# Mutating a nanobody against an NlpC/P60 endopeptidase

The starting design is a 125-residue nanobody modelled against an NlpC/P60 domain endopeptidase from unclassified Caudoviricetes.

Starting design: QVQLQESGGGLVQAGGSLRLSCTTSGFNFRRYVLSWFRQAPGEEREFVGAILVYFNYEYYADSVKGRFTISRDNAKNTFYLQMNSLKTEDTAVYYCAAISLLFLTSRASESDFYWGQGTQVTVSS

Target: MIIPYHREKFNCAHYAVGRINEIYGANITIEDGQEWQSSFLPYMRKHFKPIKTPIDNCLVVMTNSSGGLHLGIYDRRHVAHNYSERTGGGSVIMSDMGTIRALYKRVRFYAYSKTV

A model of the two together, with the target as the first chain:
């Protein structure tokens, strides 16, 4: 079974937030569509701590060459992410860190924290 | 302790409607992918549809789009399959299932799901 990527209802942010909620018992909400980028970043600064070395189940924030954000979850040297294909469609995939660093201008890691 | 139990199966005439229920316990209903599958005699189990409750996102197999709808009652930890405009080819054992977002990669197998026991739906001509 493959649940398809949906730009409005099930994009990279929905998947990443859903994984964080499942793993850590959080209740993060995310906006439909692409509005999450402006509202999620302030939330991220409150509830996540930047880390230099990734750990399993941490948030991965990837920046493309145009400054747009992409989100995923780190798992054993891979990133699990809901990835939109250029031809349309897409789904949740696992990409190795070499591929991720080749595709994105910047890659940052954040650990979930309840310190707020 | 995870449990899923289907109910509401039965005999219905072609063109008719039927609603199946799946009562769940032992997992976080709102954080899992909740789904329906079916299996006709001599065939492999096939996907019917799914709901990601937290995101209000539904996805259906092409063979049932426009005829079947998944809904839920979060207070009862129950989700439903409303089947309209039924055809004889919809005759099958229907299973509800649940899977963690962890397993949504293309490598998910039947063993990654929690399964109900199945309920028979028979559509007569």
């Amino acid at each position: 079974m493959i649940i398809p990527y949906h730009r409005e209802k099930f994009n990279c942010a929905h998947y990443a937030v859903g994984r964080i909620n499942e793993i850590y018992g959080a209740n993060i909400t995310i906006e439909d569509g692409q509005e999450w980028q402006s509202s999620f970043l302030p939330y991220m600064r409150k509830h996540f701590k930047p880390i230099k070395t990734p750990i399993d189940n941490c948030l991965v924030v990837m920046t493309n060459s145009s400054g747009g954000l992409h989100l995923g979850i780190y798992d054993r040297r891979h990133v699990a992410h809901n990835y939109s294909e250029r031809t349309g469609g897409g789904s949740v995939i696992m990409s190795d860190m070499g591929t991720i660093r080749a595709l994105y201008k910047r890659v940052r890691f954040y650990a979930y924290s309840k310190t707020v | 302790q995870v449990q899923l139990q289907e109910s509401g199966g039965g005999l219905v005439q072609a063109g008719g409607s039927l609603r199946l229920s799946c009562t769940t316990s032992g997992f976080n209903f709102r954080r899992y992918v909740l789904s329906w599958f079916r299996q006709a005699p001599g065939e492999e189990r096939e996907f019917v549809g799914a709901i990601l409750v937290y995101f209000n996102y539904e996805y259906y197999a092409d063979s049932v789009k426009g005829r079947f709808t998944i809904s839920r009652d979060n207070a009862k930890n129950t989700f439903y399959l409303q089947m309209n405009s039924l055809k004889t080819e919809d005759t099958a054992v229907y299973y509800c299932a649940a899977i963690s977002l962890l397993f949504l990669t293309s490598r998910a197998s039947e063993s990654d799901f929690y399964w109900g026991q199945g309920t028979q739906v028979t559509v007569s001509s």

Numbering is sequential along each chain. In CDR2, F55 lies against target F10, H14, G18 and I30, while Y57 covers the target's N-terminal loop. CDR1's R31 rests on target N21, and CDR3's L101 on target G18 and R19.

All structures and outcomes here are computed, with no experimental confirmation. Each mutant is built on and compared with the best design so far, and only improvements carry forward.

## 1. L52I/L102F

The L52I/L102F mutant is predicted to bind less tightly than the start. I52 keeps the contact with target F10, and F102 gains packing against target R19 and a backbone hydrogen bond to target E22. R31 leaves target G25, but the contacts do not clearly explain the decline.

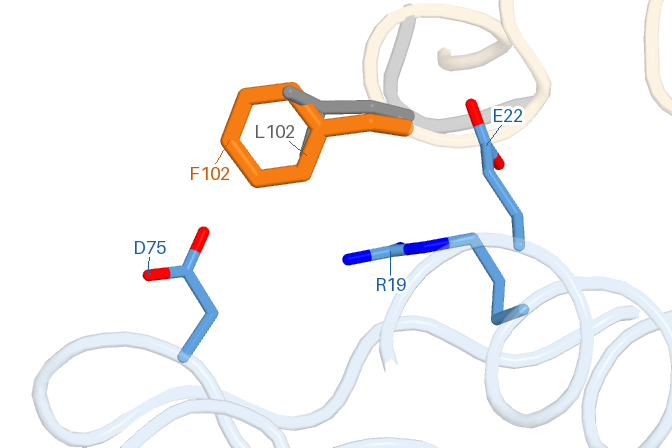
L102F beside target R19, E22 and D75, with the old side chain gray, the new orange and target residues blue. Throughout, dashed lines are the polar contacts of just the one model drawn; some don't hold up in repeat predictions, and the text doesn't count them.

## 2. Y32F/F55T/Y57R/S100H

Computationally, Y32F/F55T/Y57R/S100H binds far less favorably, with no reliable pose. Losing the F55 and Y57 rings around target F10 is a plausible cause, though no mutation is isolated.

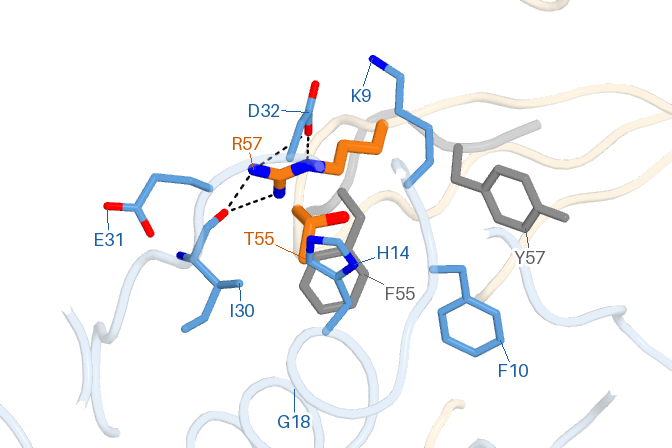
Y57R and F55T near target K9, F10, H14 and I30.

## 3. R30N/L52V/L102R/F103G

With R30N/L52V/L102R/F103G, the nanobody is expected to bind more readily, and all four carry forward. Where L102 only grazed the target, R102 lies along target R19, forms a salt bridge with target D75 and bonds through its backbone to target E22, despite the target's positive R19 and R76 nearby. V52 still meets target F10, and positions 30 and 103 make no lasting contact. R102 changes most visibly, but cannot take sole credit.

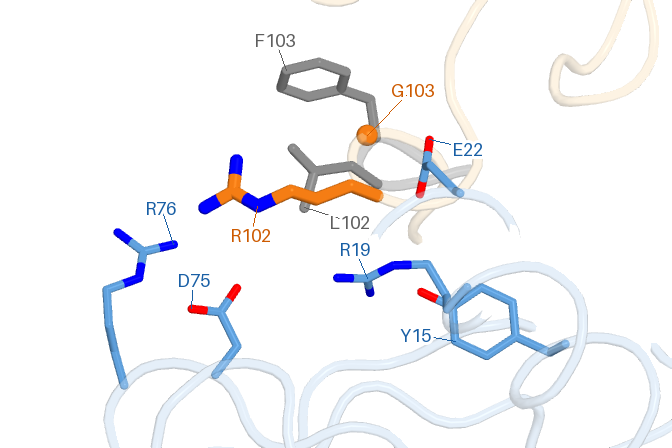
L102R and F103G with target R19, E22, D75 and R76.

## 4. Y54R/T105I

Should the binder carry Y54R/T105I, its predicted affinity falls sharply. Y54's packing and hydrogen bond at target I28 disappear, and R31 loses target N21 and A26. Position 105 stays marginal. The new arginine may unsettle the like-charged R31.

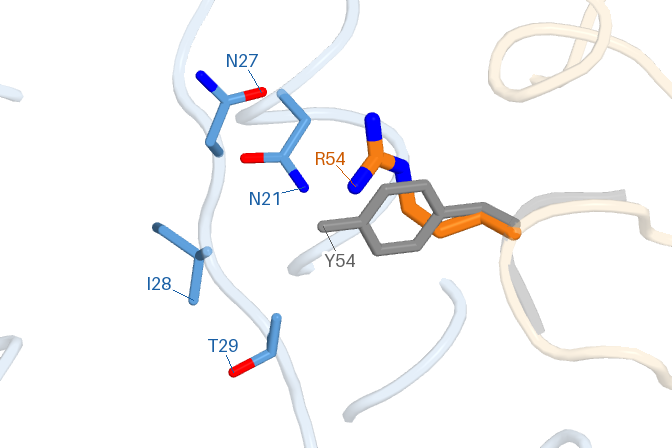
Y54R near target N21, N27 and I28.

## 5. V52P/Y54F/S100D/L104F

If V52P/Y54F/S100D/L104F is tested, it is expected to come out far behind. No dependable pose emerges. Proline might distort CDR2, and D100 might repel target E22.

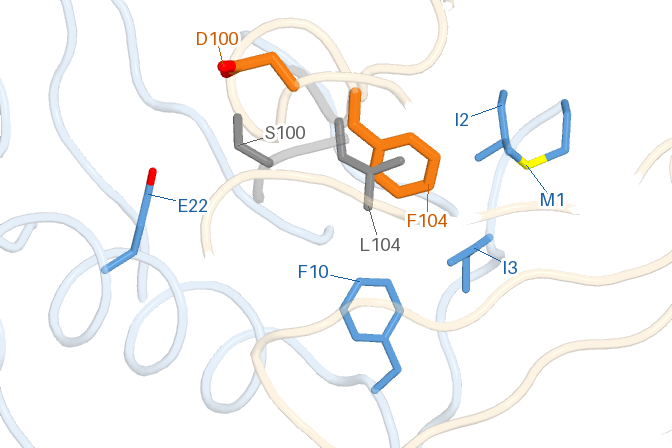
L104F and S100D with target M1, I3, F10 and E22.

## 6. R102F/T105S

Against the target, R102F/T105S performs far worse in the model. F102 touches target R19 and E22 but lacks arginine's polar bonds, and neighboring L101 loses its hold on target Y15, R19 and E22. Position 105 remains peripheral, so the ring at 102 is the likelier cause.

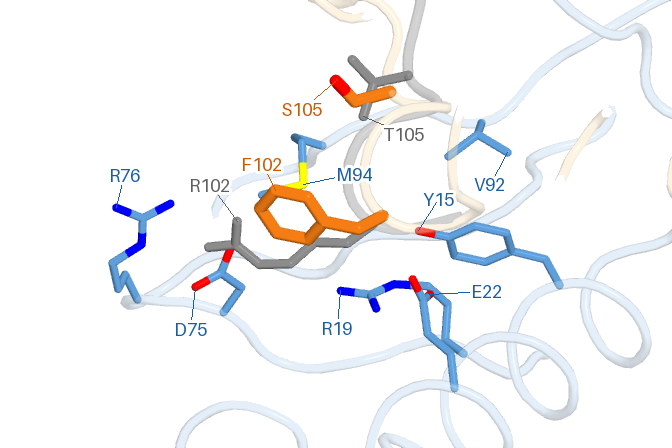
R102F and T105S with target R19, E22, V92 and M94.

## 7. V52L/Y54G/R102F/L104F

The V52L/Y54G/R102F/L104F mutant is predicted to bind much less tightly. L52 adds target I3, but G54 gives up target I28, F102 the polar bonds, and F104 target M1. F55 also leaves target G18 and I30, suggesting disruption across both loops.

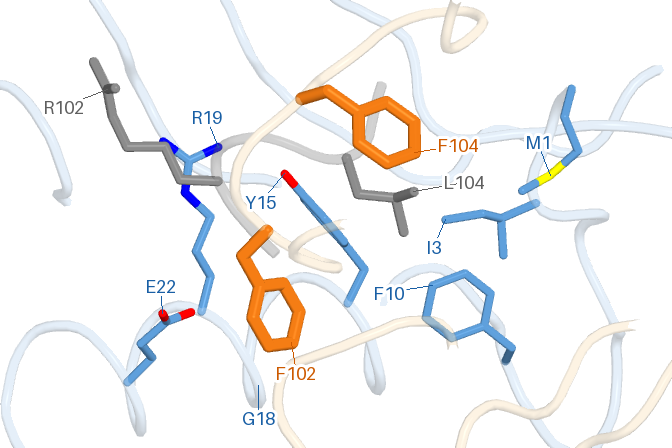
R102F and L104F with target I3, F10, R19 and E22.

## 8. V52I/R102K

Computationally, V52I/R102K binds comparably to the best design so far, and is not kept. I52 preserves the contact with target F10. K102 stays against target R19 without bridging to target D75, so a long, positive side chain may matter more than that salt bridge.

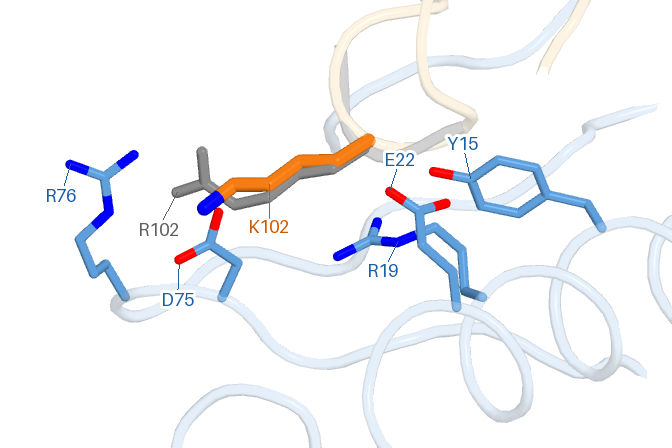
R102K beside target R19, E22 and D75.

## 9. Y54A/F55Y

With Y54A/F55Y, the nanobody is expected to bind more readily, and both carry forward. Y55 sits among target F10, H14 and I30 and adds hydrogen bonds to the backbone of target H14 and G18, which phenylalanine's ring cannot offer. These plausibly outweigh A54's loss of target I28, though neither mutation is tried alone.

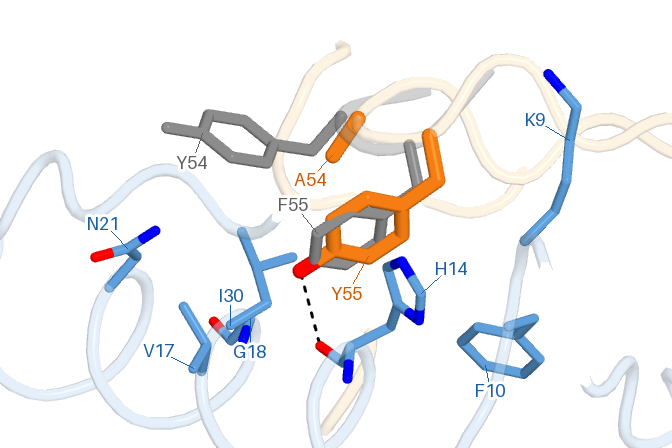
F55Y and Y54A with target F10, H14, G18 and I30.

## 10. S100T/T105W

Should the binder carry S100T/T105W, its predicted affinity rises, and both are kept. W105 spans target V92 and M94, where threonine reached only the methionine. T100 loses serine's hydrogen bond to target E22, so broader hydrophobic coverage is the likelier benefit.

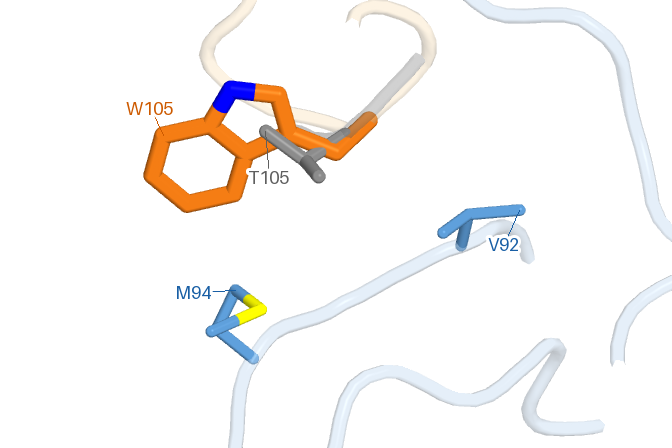
T105W beside target V92 and M94.

## 11. Y55F/Y57W/Y59A/T100V

If Y55F/Y57W/Y59A/T100V is tested, it is expected to trail by a wide margin. The model cannot place it reliably. Removing Y55's hydroxyl, enlarging Y57 and taking Y59's ring off target P4 could each contribute.

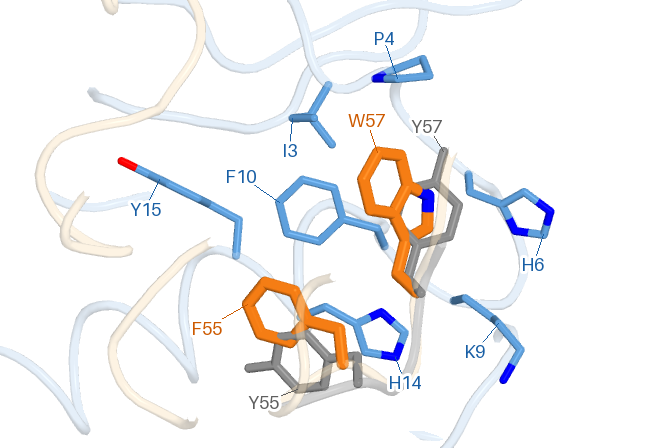
Y55F and Y57W laid onto the earlier pose, near target I3, P4, F10 and H14.

## 12. Y57S/R102Q

Against the target, Y57S/R102Q performs far worse in the model. S57 bonds to the backbone of target K9, but seems too small to replace a ring spanning target I3, H6, K9 and F10. Q102 keeps target R19 but loses the backbone bond to target E22, and the pose shifts.

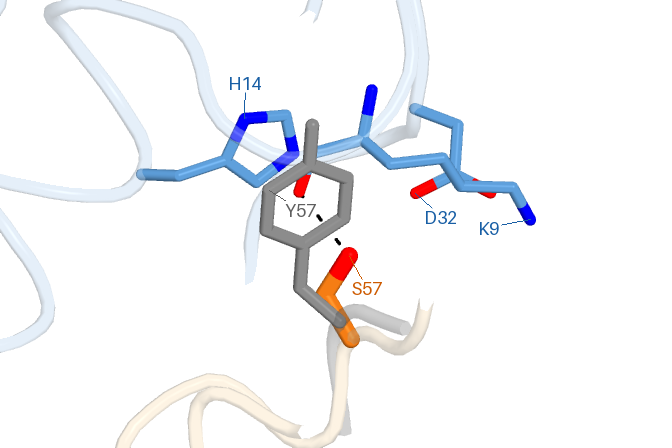
Y57S near target K9, H14 and D32, with the old binder laid onto the new pose.

## 13. R31K/Y57F

The R31K/Y57F mutant is predicted to bind much less tightly. K31 loses target N21 and A26. F57 keeps the ring contacts but cannot hydrogen-bond to the backbone of target P4. The binder shifts, suggesting that one or both original side chains help fix its orientation.

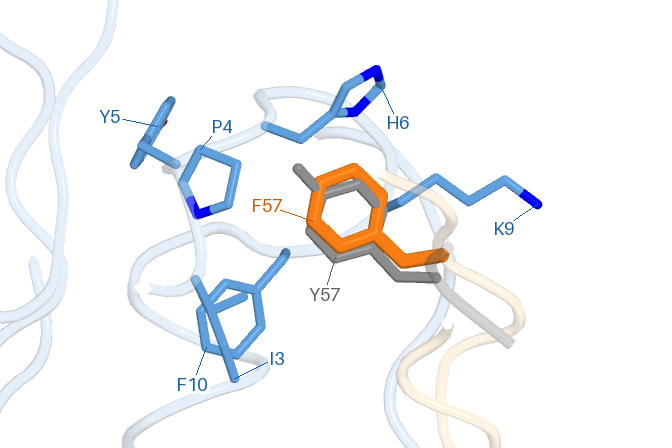
Y57F among target I3, P4, H6, K9 and F10.

## 14. V52R/R102Q

Computationally, V52R/R102Q binds far less favorably and has no trustworthy pose. A long, charged residue probably fits poorly where valine met target F10, though the lost charge at 102 may also matter.

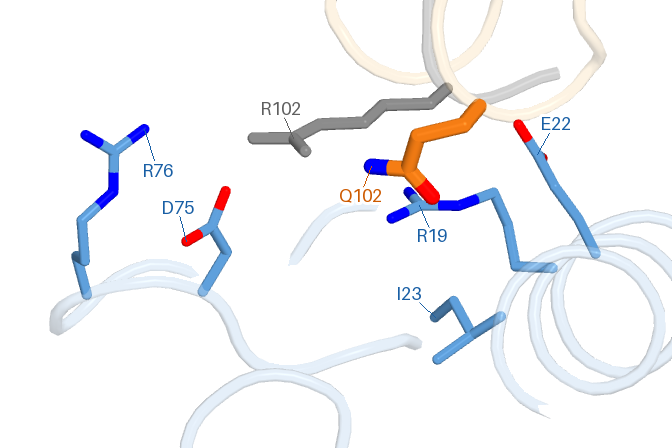
R102Q laid onto the earlier pose, near target R19, E22 and D75.

## 15. A50L/Y57K/L101N/R102E

With A50L/Y57K/L101N/R102E, the nanobody is expected to bind far less readily, and its placement is uncertain. Likely liabilities include polar replacements for Y57 and L101 around target F10, and an acid near target E22 and D75.

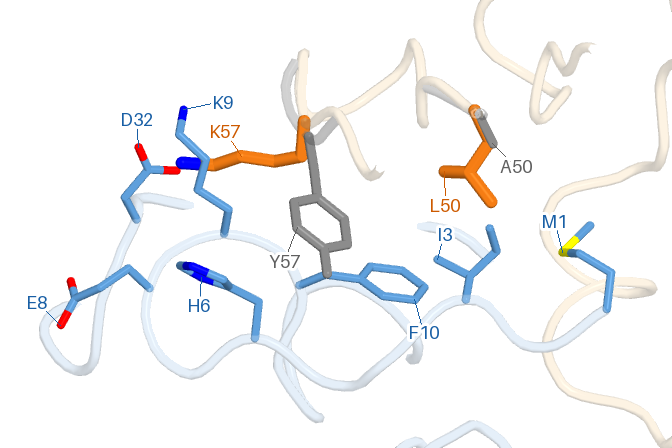
Y57K and A50L laid onto the earlier pose, near target I3, H6, K9 and F10.

## 16. Y55N/W105M

Should the binder carry Y55N/W105M, its predicted affinity drops steeply. N55 trades all of tyrosine's contacts for a bond to the backbone of target K9, and Y57 loses its bond to target P4. M105 keeps target M94 but exchanges target V92 for target A80. Either lost ring could be responsible.

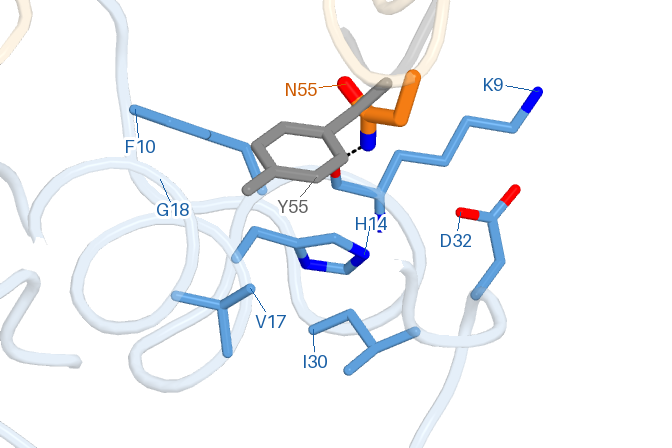
Y55N near target K9, F10, H14 and I30.

## 17. R31Y/Y57W

If R31Y/Y57W is tested, it is expected to come out behind. Y31 rests on target N21 and E22 without bonding to target A26. W57 keeps target H6, K9 and F10 but loses target I3 and P4. Aromatic bulk apparently does not replace these hydrogen bonds to the backbone.

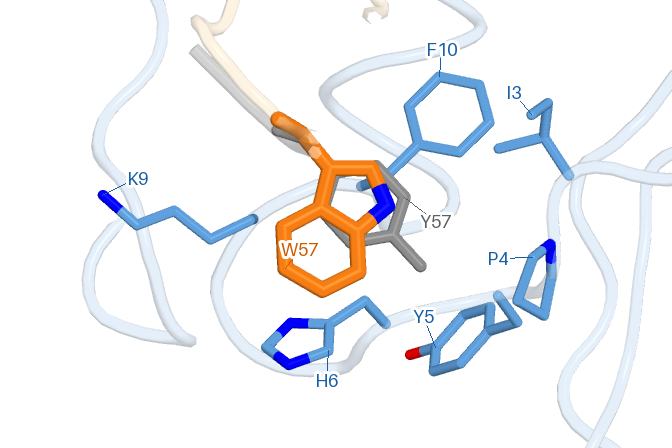
Y57W among target I3, P4, H6, K9 and F10.

## What the predictions favor

The best design overall is mutant 10, which carries R30N/L52V/Y54A/F55Y/S100T/L102R/F103G/T105W. It has a confidently modelled interface and is predicted to bind far better than the start.

Final design: QVQLQESGGGLVQAGGSLRLSCTTSGFNFNRYVLSWFRQAPGEEREFVGAIVVAYNYEYYADSVKGRFTISRDNAKNTFYLQMNSLKTEDTAVYYCAAITLRGLWSRASESDFYWGQGTQVTVSS

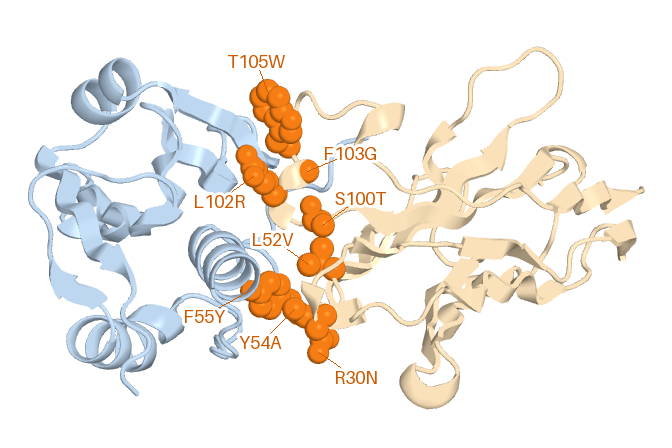
The final complex, with the target pale blue, the binder pale orange and side chains that differ from the start as orange spheres.

The predictions favor hydrophobic packing around target I3 and F10, supplied by binder V52, Y55, Y57, L101 and L104, while F37, F47 and F113 cover target M1. Tyrosine suits 55 and 57, apparently because it both packs and bonds to the target backbone. Around this core, they favor arginine at 31, arginine or lysine at 102, and tryptophan at 105 over target V92 and M94. Position 54 can be small, at least alongside Y55.

They disfavor replacing R31 or Y57, small polar residues at 55, proline or arginine at 52, and phenylalanine, glutamine or glutamate at 102. Every mutant combines several mutations, so these preferences for single positions remain inferences.